The target was the DUF6968 domain-containing protein from Blastococcus saxobsidens.

Target sequence: MTMVQQLGQVVAERRLEAVAADGTRTPVTVLIGAPVPDPAGGGDWFCPHRVDGLGEDSAGGAFGVDSLQALLLSVHALRLGLDQRAEEASVRLEWLGLPDTGLTVPPPFLGLRPRG

Starting minibinder sequence: GPKRKSANPERVERIYRRMLKRLPGGKREQLRYSYDNAEYAEAEEDEDFYYLSATLRDEDGRPVYLIYAVAKNRQ

Structure prediction before any mutation:
């Protein structure tokens, strides 16, 4: 579990707000660390992430076959963890006042493809 | 099993064991630890990969959220 506890070089950050039913707003910080070669094996990569301020601080990440897969899956793991913890804490998460964390590719974006 | 919550425990265990077979020793031990200690796990697969998510606690009792991906053609 040592790798999960090491964020390393932070390469991305997002600041969210947790909004309780009574309107109380609490800051939540999301950090993504640079993907690194997985020291436990075989050409795989690990991309760590961390969430501070949503109840208990939490860690996480994803293992992938290359650095890009690890990064993409780490963002997905981050989204899943945030959704679960927001539900447990009975808060909603907002980004820039929007009721969406923005941590996945939204369906309308998939329609913005080049003509060709 | 009930120790580890999942919507489909049999699917999770099947995918987990296929992932273990494809991993080198140190990585295999890492996956085994995560699976054995998970409070919640799910597994999925697509044409090219097996995926496993695990929710567990670190030494300080803090939540940890992990996803593993293992290629089906990995030797």
């Amino acid at each position: 579990m040592t790798m999960v506890q090491q964020l390393g070089q932070v390469v991305a950050e997002r600041r969210l707000e947790a909004v309780a039913a009574d309107g109380t707003r609490t800051p939540v910080t999301v950090l993504i660390g640079a993907p690194v070669p997985d020291p436990a094996g075989g050409g795989d990569w690990f991309c760590p992430h961390r969430v501070d301020g949503l109840g208990e601080d939490s860690a996480g990440g994803a293992f992938g076959v290359d650095s890009l897969q690890a990064l993409l899956l780490s963002v997905h793991a981050l989204r899943l963890g945030l959704d679960q913890r927001a539900e447990e804490a009975s808060v909603r998460l907002e980004w820039l006042g929007l009721p969406d964390t923005g941590l996945t590719v939204p369906p309308p974006f998939l329609g913005l493809r080049p003509r060709g | 099993g009930p120790k580890r919550k999942s919507a489909n425990p049999e699917r999770v265990e099947r995918i987990y064991r296929r992932m273990l077979k494809r991993l080198p020793g140190g990585k295999r031990e890492q996956l085994r630890y995560s699976y054995d200690n998970a409070e919640y796990a799910e597994a999925e697969e697509d044409e090219d990969f097996y995926y496993l998510s695990a929710t567990l606690r670190d030494e300080d009792g803090r939540p940890v959220y992990l996803i593993y991906a293992v290629a089906k053609n990995r030797q």

All structures and binding outcomes described here were computed, and none was measured.

In the first trial, predicted affinity for the target after Lys27Arg was essentially unchanged. Lys27, in the binder's second helix, had formed a salt bridge with the target's Asp38. Arginine kept that pairing, extended it to the target's Asp44 and lay against its Phe63. Either positive side chain apparently served these acidic surroundings, and the starting design remained the running best.

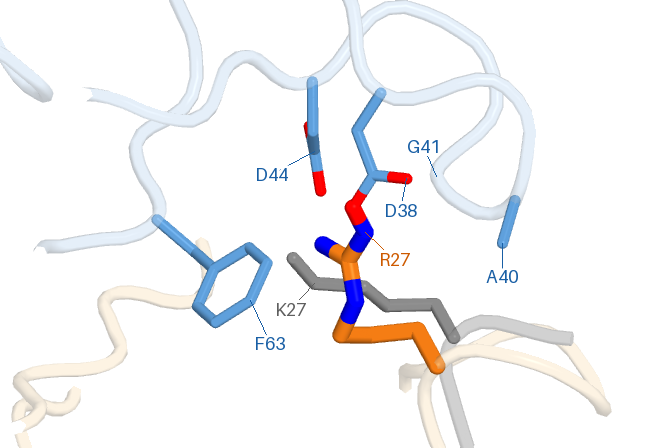
Lys27Arg is shown near the target's Asp38, Asp44 and Phe63, with the old side chain in gray, the new one in orange and target residues in blue. Each close-up shows one of several predicted models, with close polar atoms joined by dashes; the text follows the consensus of the predictions, so the two can differ.

Introducing Val64Thr into the binder's third strand left its predicted affinity about the same. Threonine resembles valine in shape, with a hydroxyl replacing a methyl group, and it rested against the target's Val4 as valine had. The binder's Gln30 also reached the target's Met3, and its Arg62 reached Asp57 and Ser58, without evident benefit. Valine was retained.

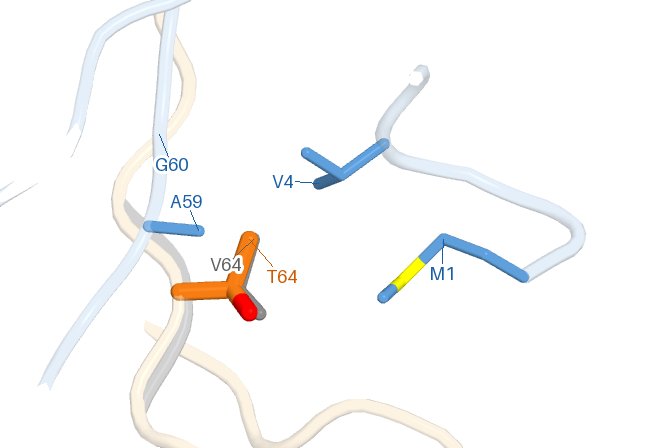
Val64Thr is shown with the target's Met1, Val4, Ala59 and Gly60.

Tyr33Phe was predicted to render the binder far less potent at binding than the running best. Tyr33, in the second helix, had lain against the target's Met1, whereas the variant could not be placed on the target reliably. Since only a hydroxyl was removed, that group may have supported the binder's fold or its docking, although the contact with Met1 did not explain so large a loss. The change was discarded.

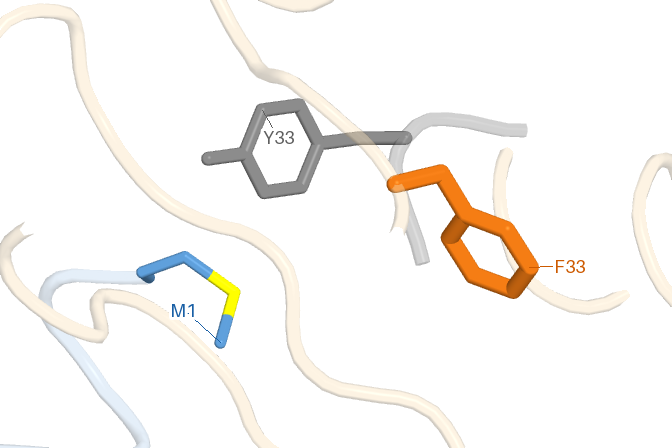
Tyr33Phe is overlaid on the earlier design's pose beside the target's Met1.

Put simply, Gly26Glu/Asp36Glu made the modelled binder stick to the target more tightly. Both positions lay in the second helix. Gly26 had only grazed Ala40, in a target loop, and glutamate supplied a side chain that could settle against it. Position 36 made no lasting contact with the target before or after. Glutamate generally favors a helix more than glycine or aspartate does, so helix stability may also have contributed, but neither change could be credited alone. The double variant became the running best.

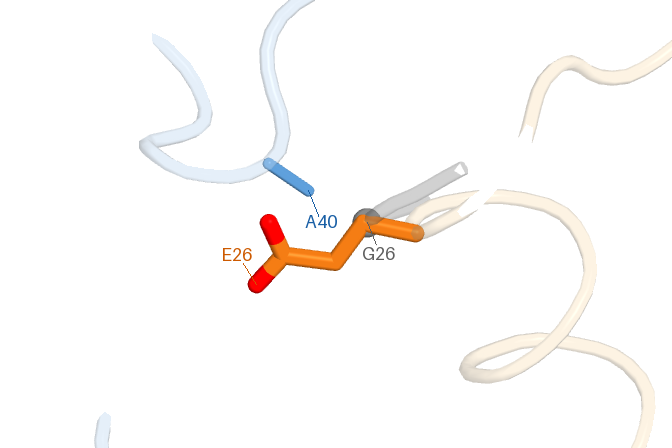
Gly26Glu is shown beside the target's Ala40.

With Ser34Lys, the binder was predicted to hold the target about as tightly as before. Ser34, in the second helix, had brushed the target's Met1, and lysine found no stable partner. The binder's Tyr33 also slipped away from Met1, and its Leu66 from the target's Val4, which suggested that these particular contacts were dispensable. Serine stayed.

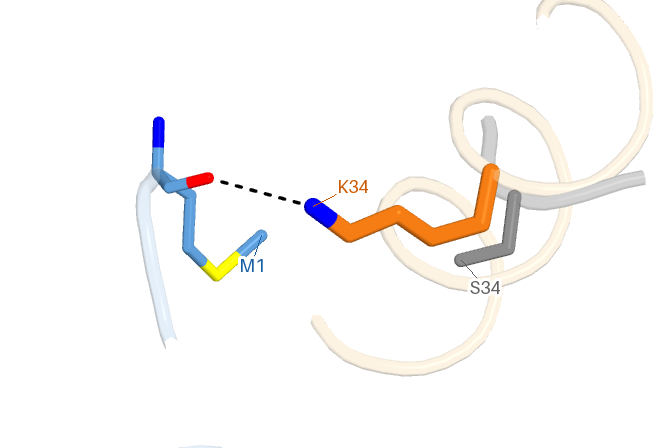
Ser34Lys is shown near the target's Met1.

Predicted affinity after Lys27Arg, now made in the double variant, was again unchanged. Where lysine had paired with the target's Asp38, arginine once more bridged Asp38 and Asp44 and leaned on Phe63. The repeat supported the view that a broader network of charges added little at this site, and lysine was kept.

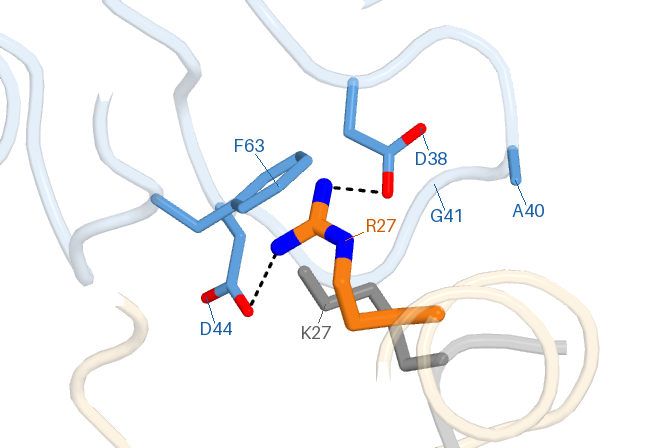
Lys27Arg is shown among the target's Asp38, Ala40, Gly41, Asp44 and Phe63.

Introducing Arg4Lys left the binder's computed affinity where it had been. Arg4, in a loop near the binder's amino terminus, had only skimmed the target's Gln84, and the shorter lysine made no persistent contact. The exchange preserved the charge at what was probably a peripheral position, and it was not carried forward.

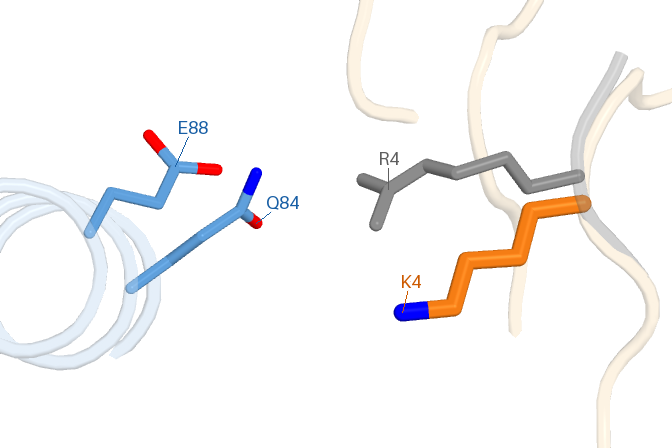
Arg4Lys is shown with the target's Gln84 and Glu88.

Glu26Met was expected to leave the binder about as potent at binding as the running best. Methionine took over glutamate's contact with the target's Ala40, while the binder's neighboring Lys27 settled closer against the target's Asp38. Because alanine offers only a methyl group, a more hydrophobic partner probably had little extra surface to bury. Glutamate remained.

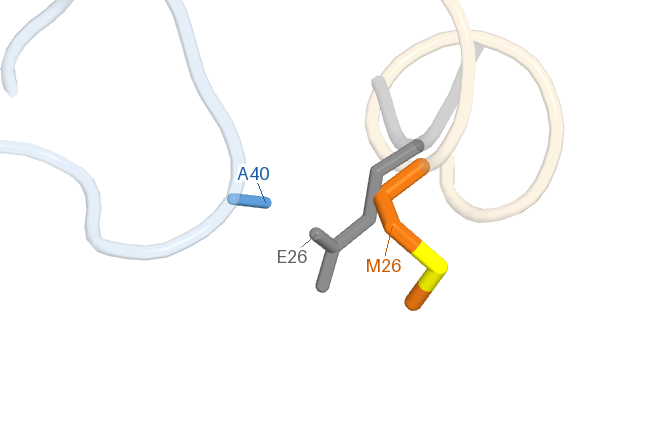
Glu26Met is shown beside the target's Ala40.

Glu26Pro, in plain terms, made the modelled binder stick just as before. Proline also met the target's Ala40, and its rigid backbone was presumably tolerated because the position lay near the start of the helix. The equivalence of glutamate, methionine and proline implied that a modest contact with Ala40 sufficed, regardless of charge. The running best was unaltered.

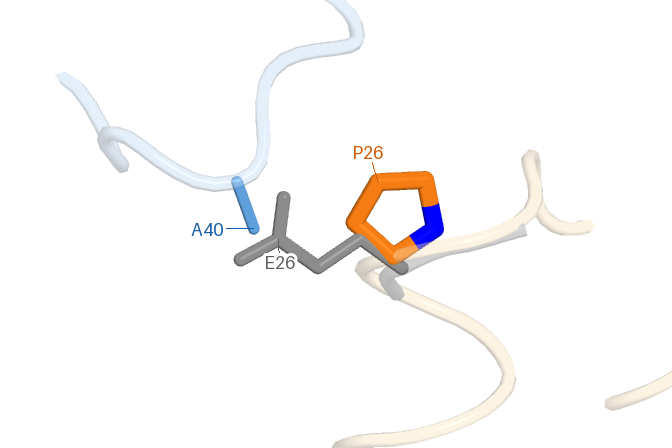
Glu26Pro is shown beside the target's Ala40.

With Ala69Val, the binder appeared in the predictions to bind far less tightly. Ala69, in the third strand, had made a backbone hydrogen bond with the target's Phe63, at one end of a stretch where binder and target strands paired. The variant yielded no dependable bound arrangement. Valine ordinarily suits a strand, so the likelier difficulty was that its branched side chain crowded a space fitted to a methyl group. Alanine was retained.

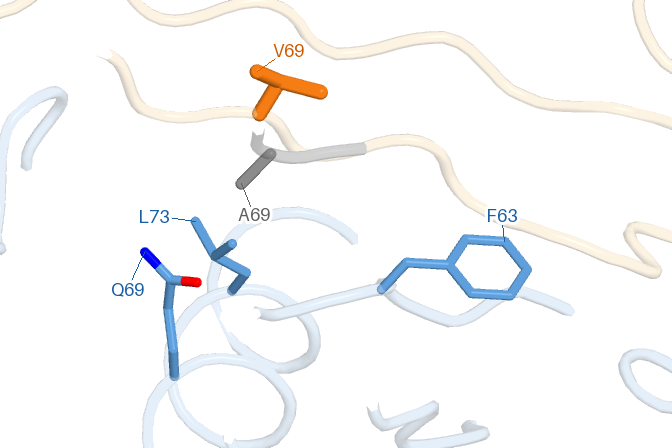
Ala69Val is overlaid on the earlier design's pose with the target's Phe63, Gln69 and Leu73.

Modelled affinity after Phe49Val was about the same. Phe49, in the second strand, had covered the target's Val65 and Gln69, whereas the smaller valine only brushed Gln69. The binder's Leu66 also lost the target's Val4. Meanwhile, the binder's Glu44 reached the target's Gly111 and Leu112, and its Tyr51 reached Leu112, which may have offset those losses. The change was not adopted.

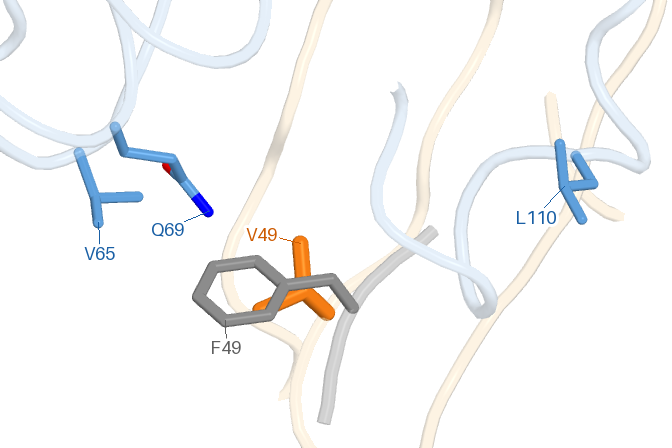
Phe49Val is shown with the target's Val65, Gln69 and Leu110.

Introducing Gln30Phe had no appreciable effect on predicted affinity. Gln30, in the second helix, had rested on the target's Phe63. The new ring did not stack there and lay against the target's Ala40 instead, apparently trading one contact for another of similar value. Glutamine stayed in place.

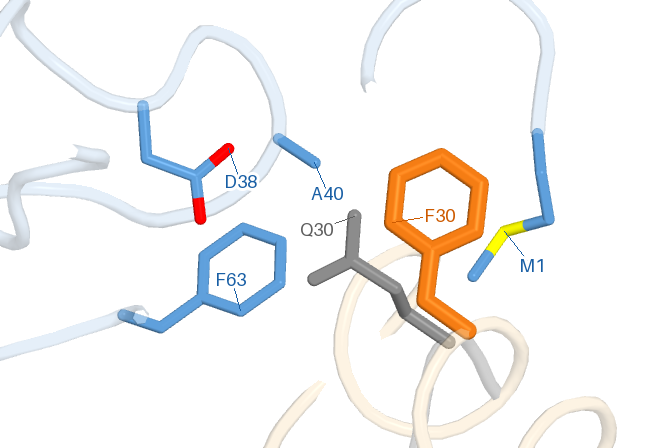
Gln30Phe is shown among the target's Met1, Asp38, Ala40 and Phe63.

Tyr65Ile was predicted to make the binder more potent at binding than the running best. Tyr65, in the third strand, had touched the target's Ser58, Gly81 and Arg85 while its backbone hydrogen-bonded to Ala59 and Gly61. Isoleucine preserved those bonds and fitted against Ala77, Leu80 and Gly81 on a target helix. A compact, strand-favoring hydrophobic residue plausibly suited this nonpolar patch better than a long aromatic one with a polar tip. Elsewhere, the binder's Glu47 gained a salt bridge to the target's Arg113, its Thr55 a hydrogen bond to Gln84, and its Ile67 a contact with Ala62. This variant became the running best.

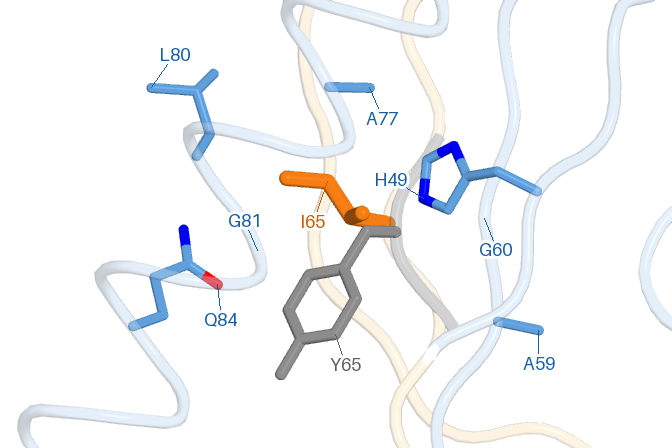
Tyr65Ile is shown with the target's Ala59, Ala77, Leu80, Gly81 and Gln84.

In short, Gly61Tyr left the modelled binder sticking much as it had. The binder's Gly61, at the beginning of the third strand, had made only glancing contact with the target's Glu56, and tyrosine did no more. The ring evidently found no surface to cover, and glycine was kept.

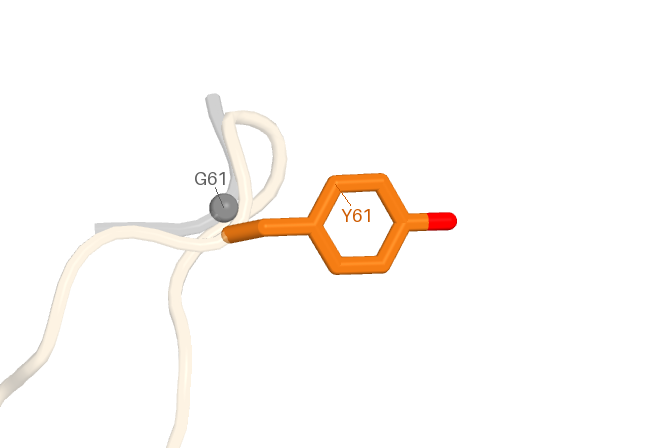
Gly61Tyr is shown with no target residue close enough to be drawn.

With Pro63Ala/Val64Ala, the binder was expected to bind far less tightly. In the third strand, Pro63 had nestled against the target's Glu56, Ser58 and Arg85 and made a backbone hydrogen bond with Ala59, while Val64 had met the target's Val4. The alanines only skimmed the surface, and that bond disappeared. The binder's Ile65 also lost its backbone bond to the target's Ala59, its Arg57 the salt bridge to Glu56, and its Thr55 the hydrogen bond to Gln84. Trimming these side chains seemed to loosen this end of the strand pairing, although their separate shares were unknown. Both changes were discarded.

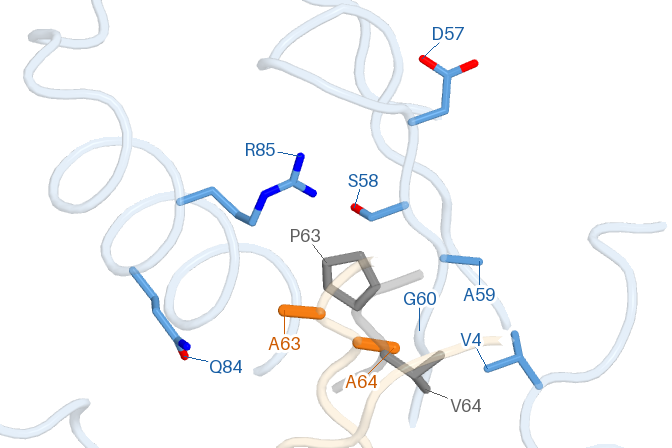
Pro63Ala/Val64Ala is shown with the target's Val4, Ser58, Ala59, Gln84 and Arg85.

Predicted affinity after Arg57Ser was greatly reduced. Arg57, in the second strand, had formed a salt bridge with the target's Glu56, which the short, neutral serine could not replace. The binder's Pro63 lost Glu56 as well, and its Glu47 parted from the target's Arg113, while its Gln30 regained the target's Phe63. The charge pair with Glu56 probably helped to secure this edge of the interface, and arginine was retained.

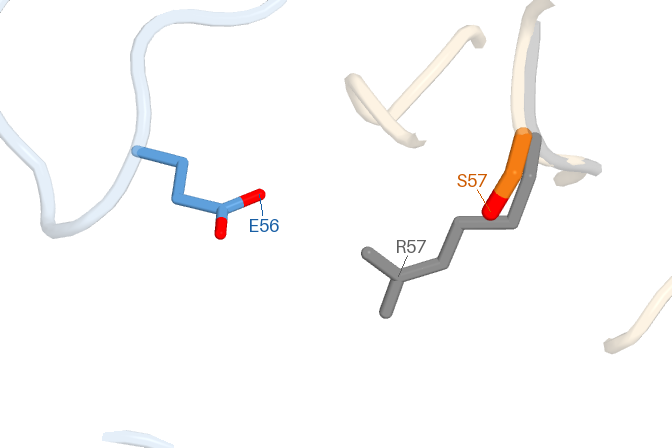
Arg57Ser is shown near the target's Glu56.

Introducing Arg62Trp left computed affinity essentially unchanged. Arg62, in the third strand, had lightly touched the target's Glu56 and Asp57, whereas tryptophan spread across its Arg50, Asp57 and Ser58. The salt bridge between the binder's Glu47 and the target's Arg113 was lost. Covering such polar surface with a large ring may have earned little, and the change was not kept.

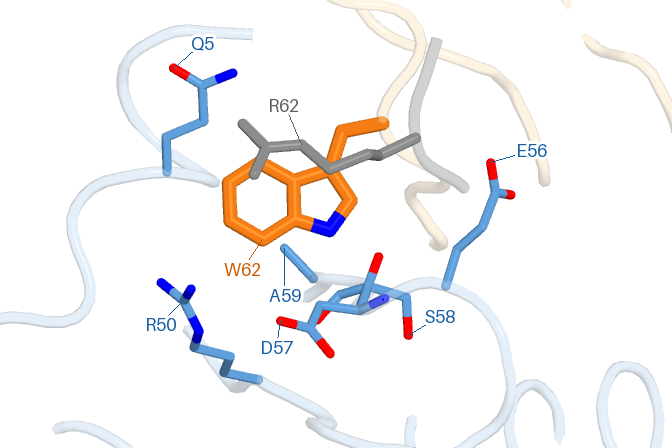
Arg62Trp is shown with the target's Arg50, Glu56, Asp57 and Ser58.

Ser53Thr was predicted to render the binder more potent at binding than the running best. Both serine and threonine at this second-strand position merely grazed the target's Leu80, so direct contact did not explain the gain. The binder's Glu44 and Asp46, however, now met the target's Phe109, and its Tyr51 met Pro108, while its Thr55 gave up the hydrogen bond to Gln84. Threonine favors strands and may have steadied the sheet in a position that reached this short helical segment of the target. The change was carried forward.

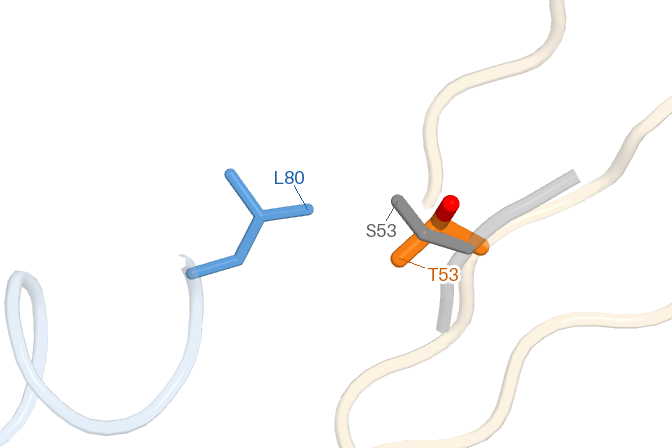
Ser53Thr is shown beside the target's Leu80.

The best design overall thus carried Gly26Glu/Asp36Glu/Ser53Thr/Tyr65Ile. It was predicted to bind far better than the starting design, through a confidently modelled interface.

Final sequence: GPKRKSANPERVERIYRRMLKRLPGEKREQLRYSYENAEYAEAEEDEDFYYLTATLRDEDGRPVILIYAVAKNRQ

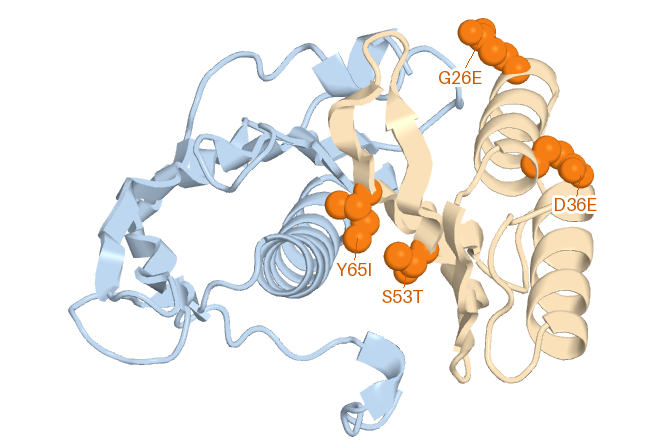
The final complex is shown with the target in pale blue, the binder in pale orange and the side chains that differ from the start as orange spheres.

Taken together, the predictions favored a binder whose third strand paired, through the backbone at positions 63, 65, 67 and 69, with the target's Ala59, Gly61 and Phe63. Along that strand, they favored proline at 63 together with valine or the similarly shaped threonine at 64, isoleucine at 65 against the target's Ala77 and Leu80, and the small alanine at 69. The binder's Leu66, Ile67 and Tyr68 supplied further hydrophobic contact but were never varied. In the second strand, the preference was for threonine at 53 and a long, positive side chain at 57 opposite the target's Glu56. In the second helix, it was for tyrosine at 33, either lysine or arginine at 27 facing the target's Asp38, and glutamate at 36 combined with glutamate, methionine or proline at 26 beside the target's Ala40. Added aromatic bulk at binder positions 30, 61 and 62 brought no predicted benefit. The changes to avoid, on this computed evidence, were enlarging Ala69 to valine, trimming Pro63 and Val64 together, replacing Arg57 with a short neutral residue and removing the hydroxyl of Tyr33.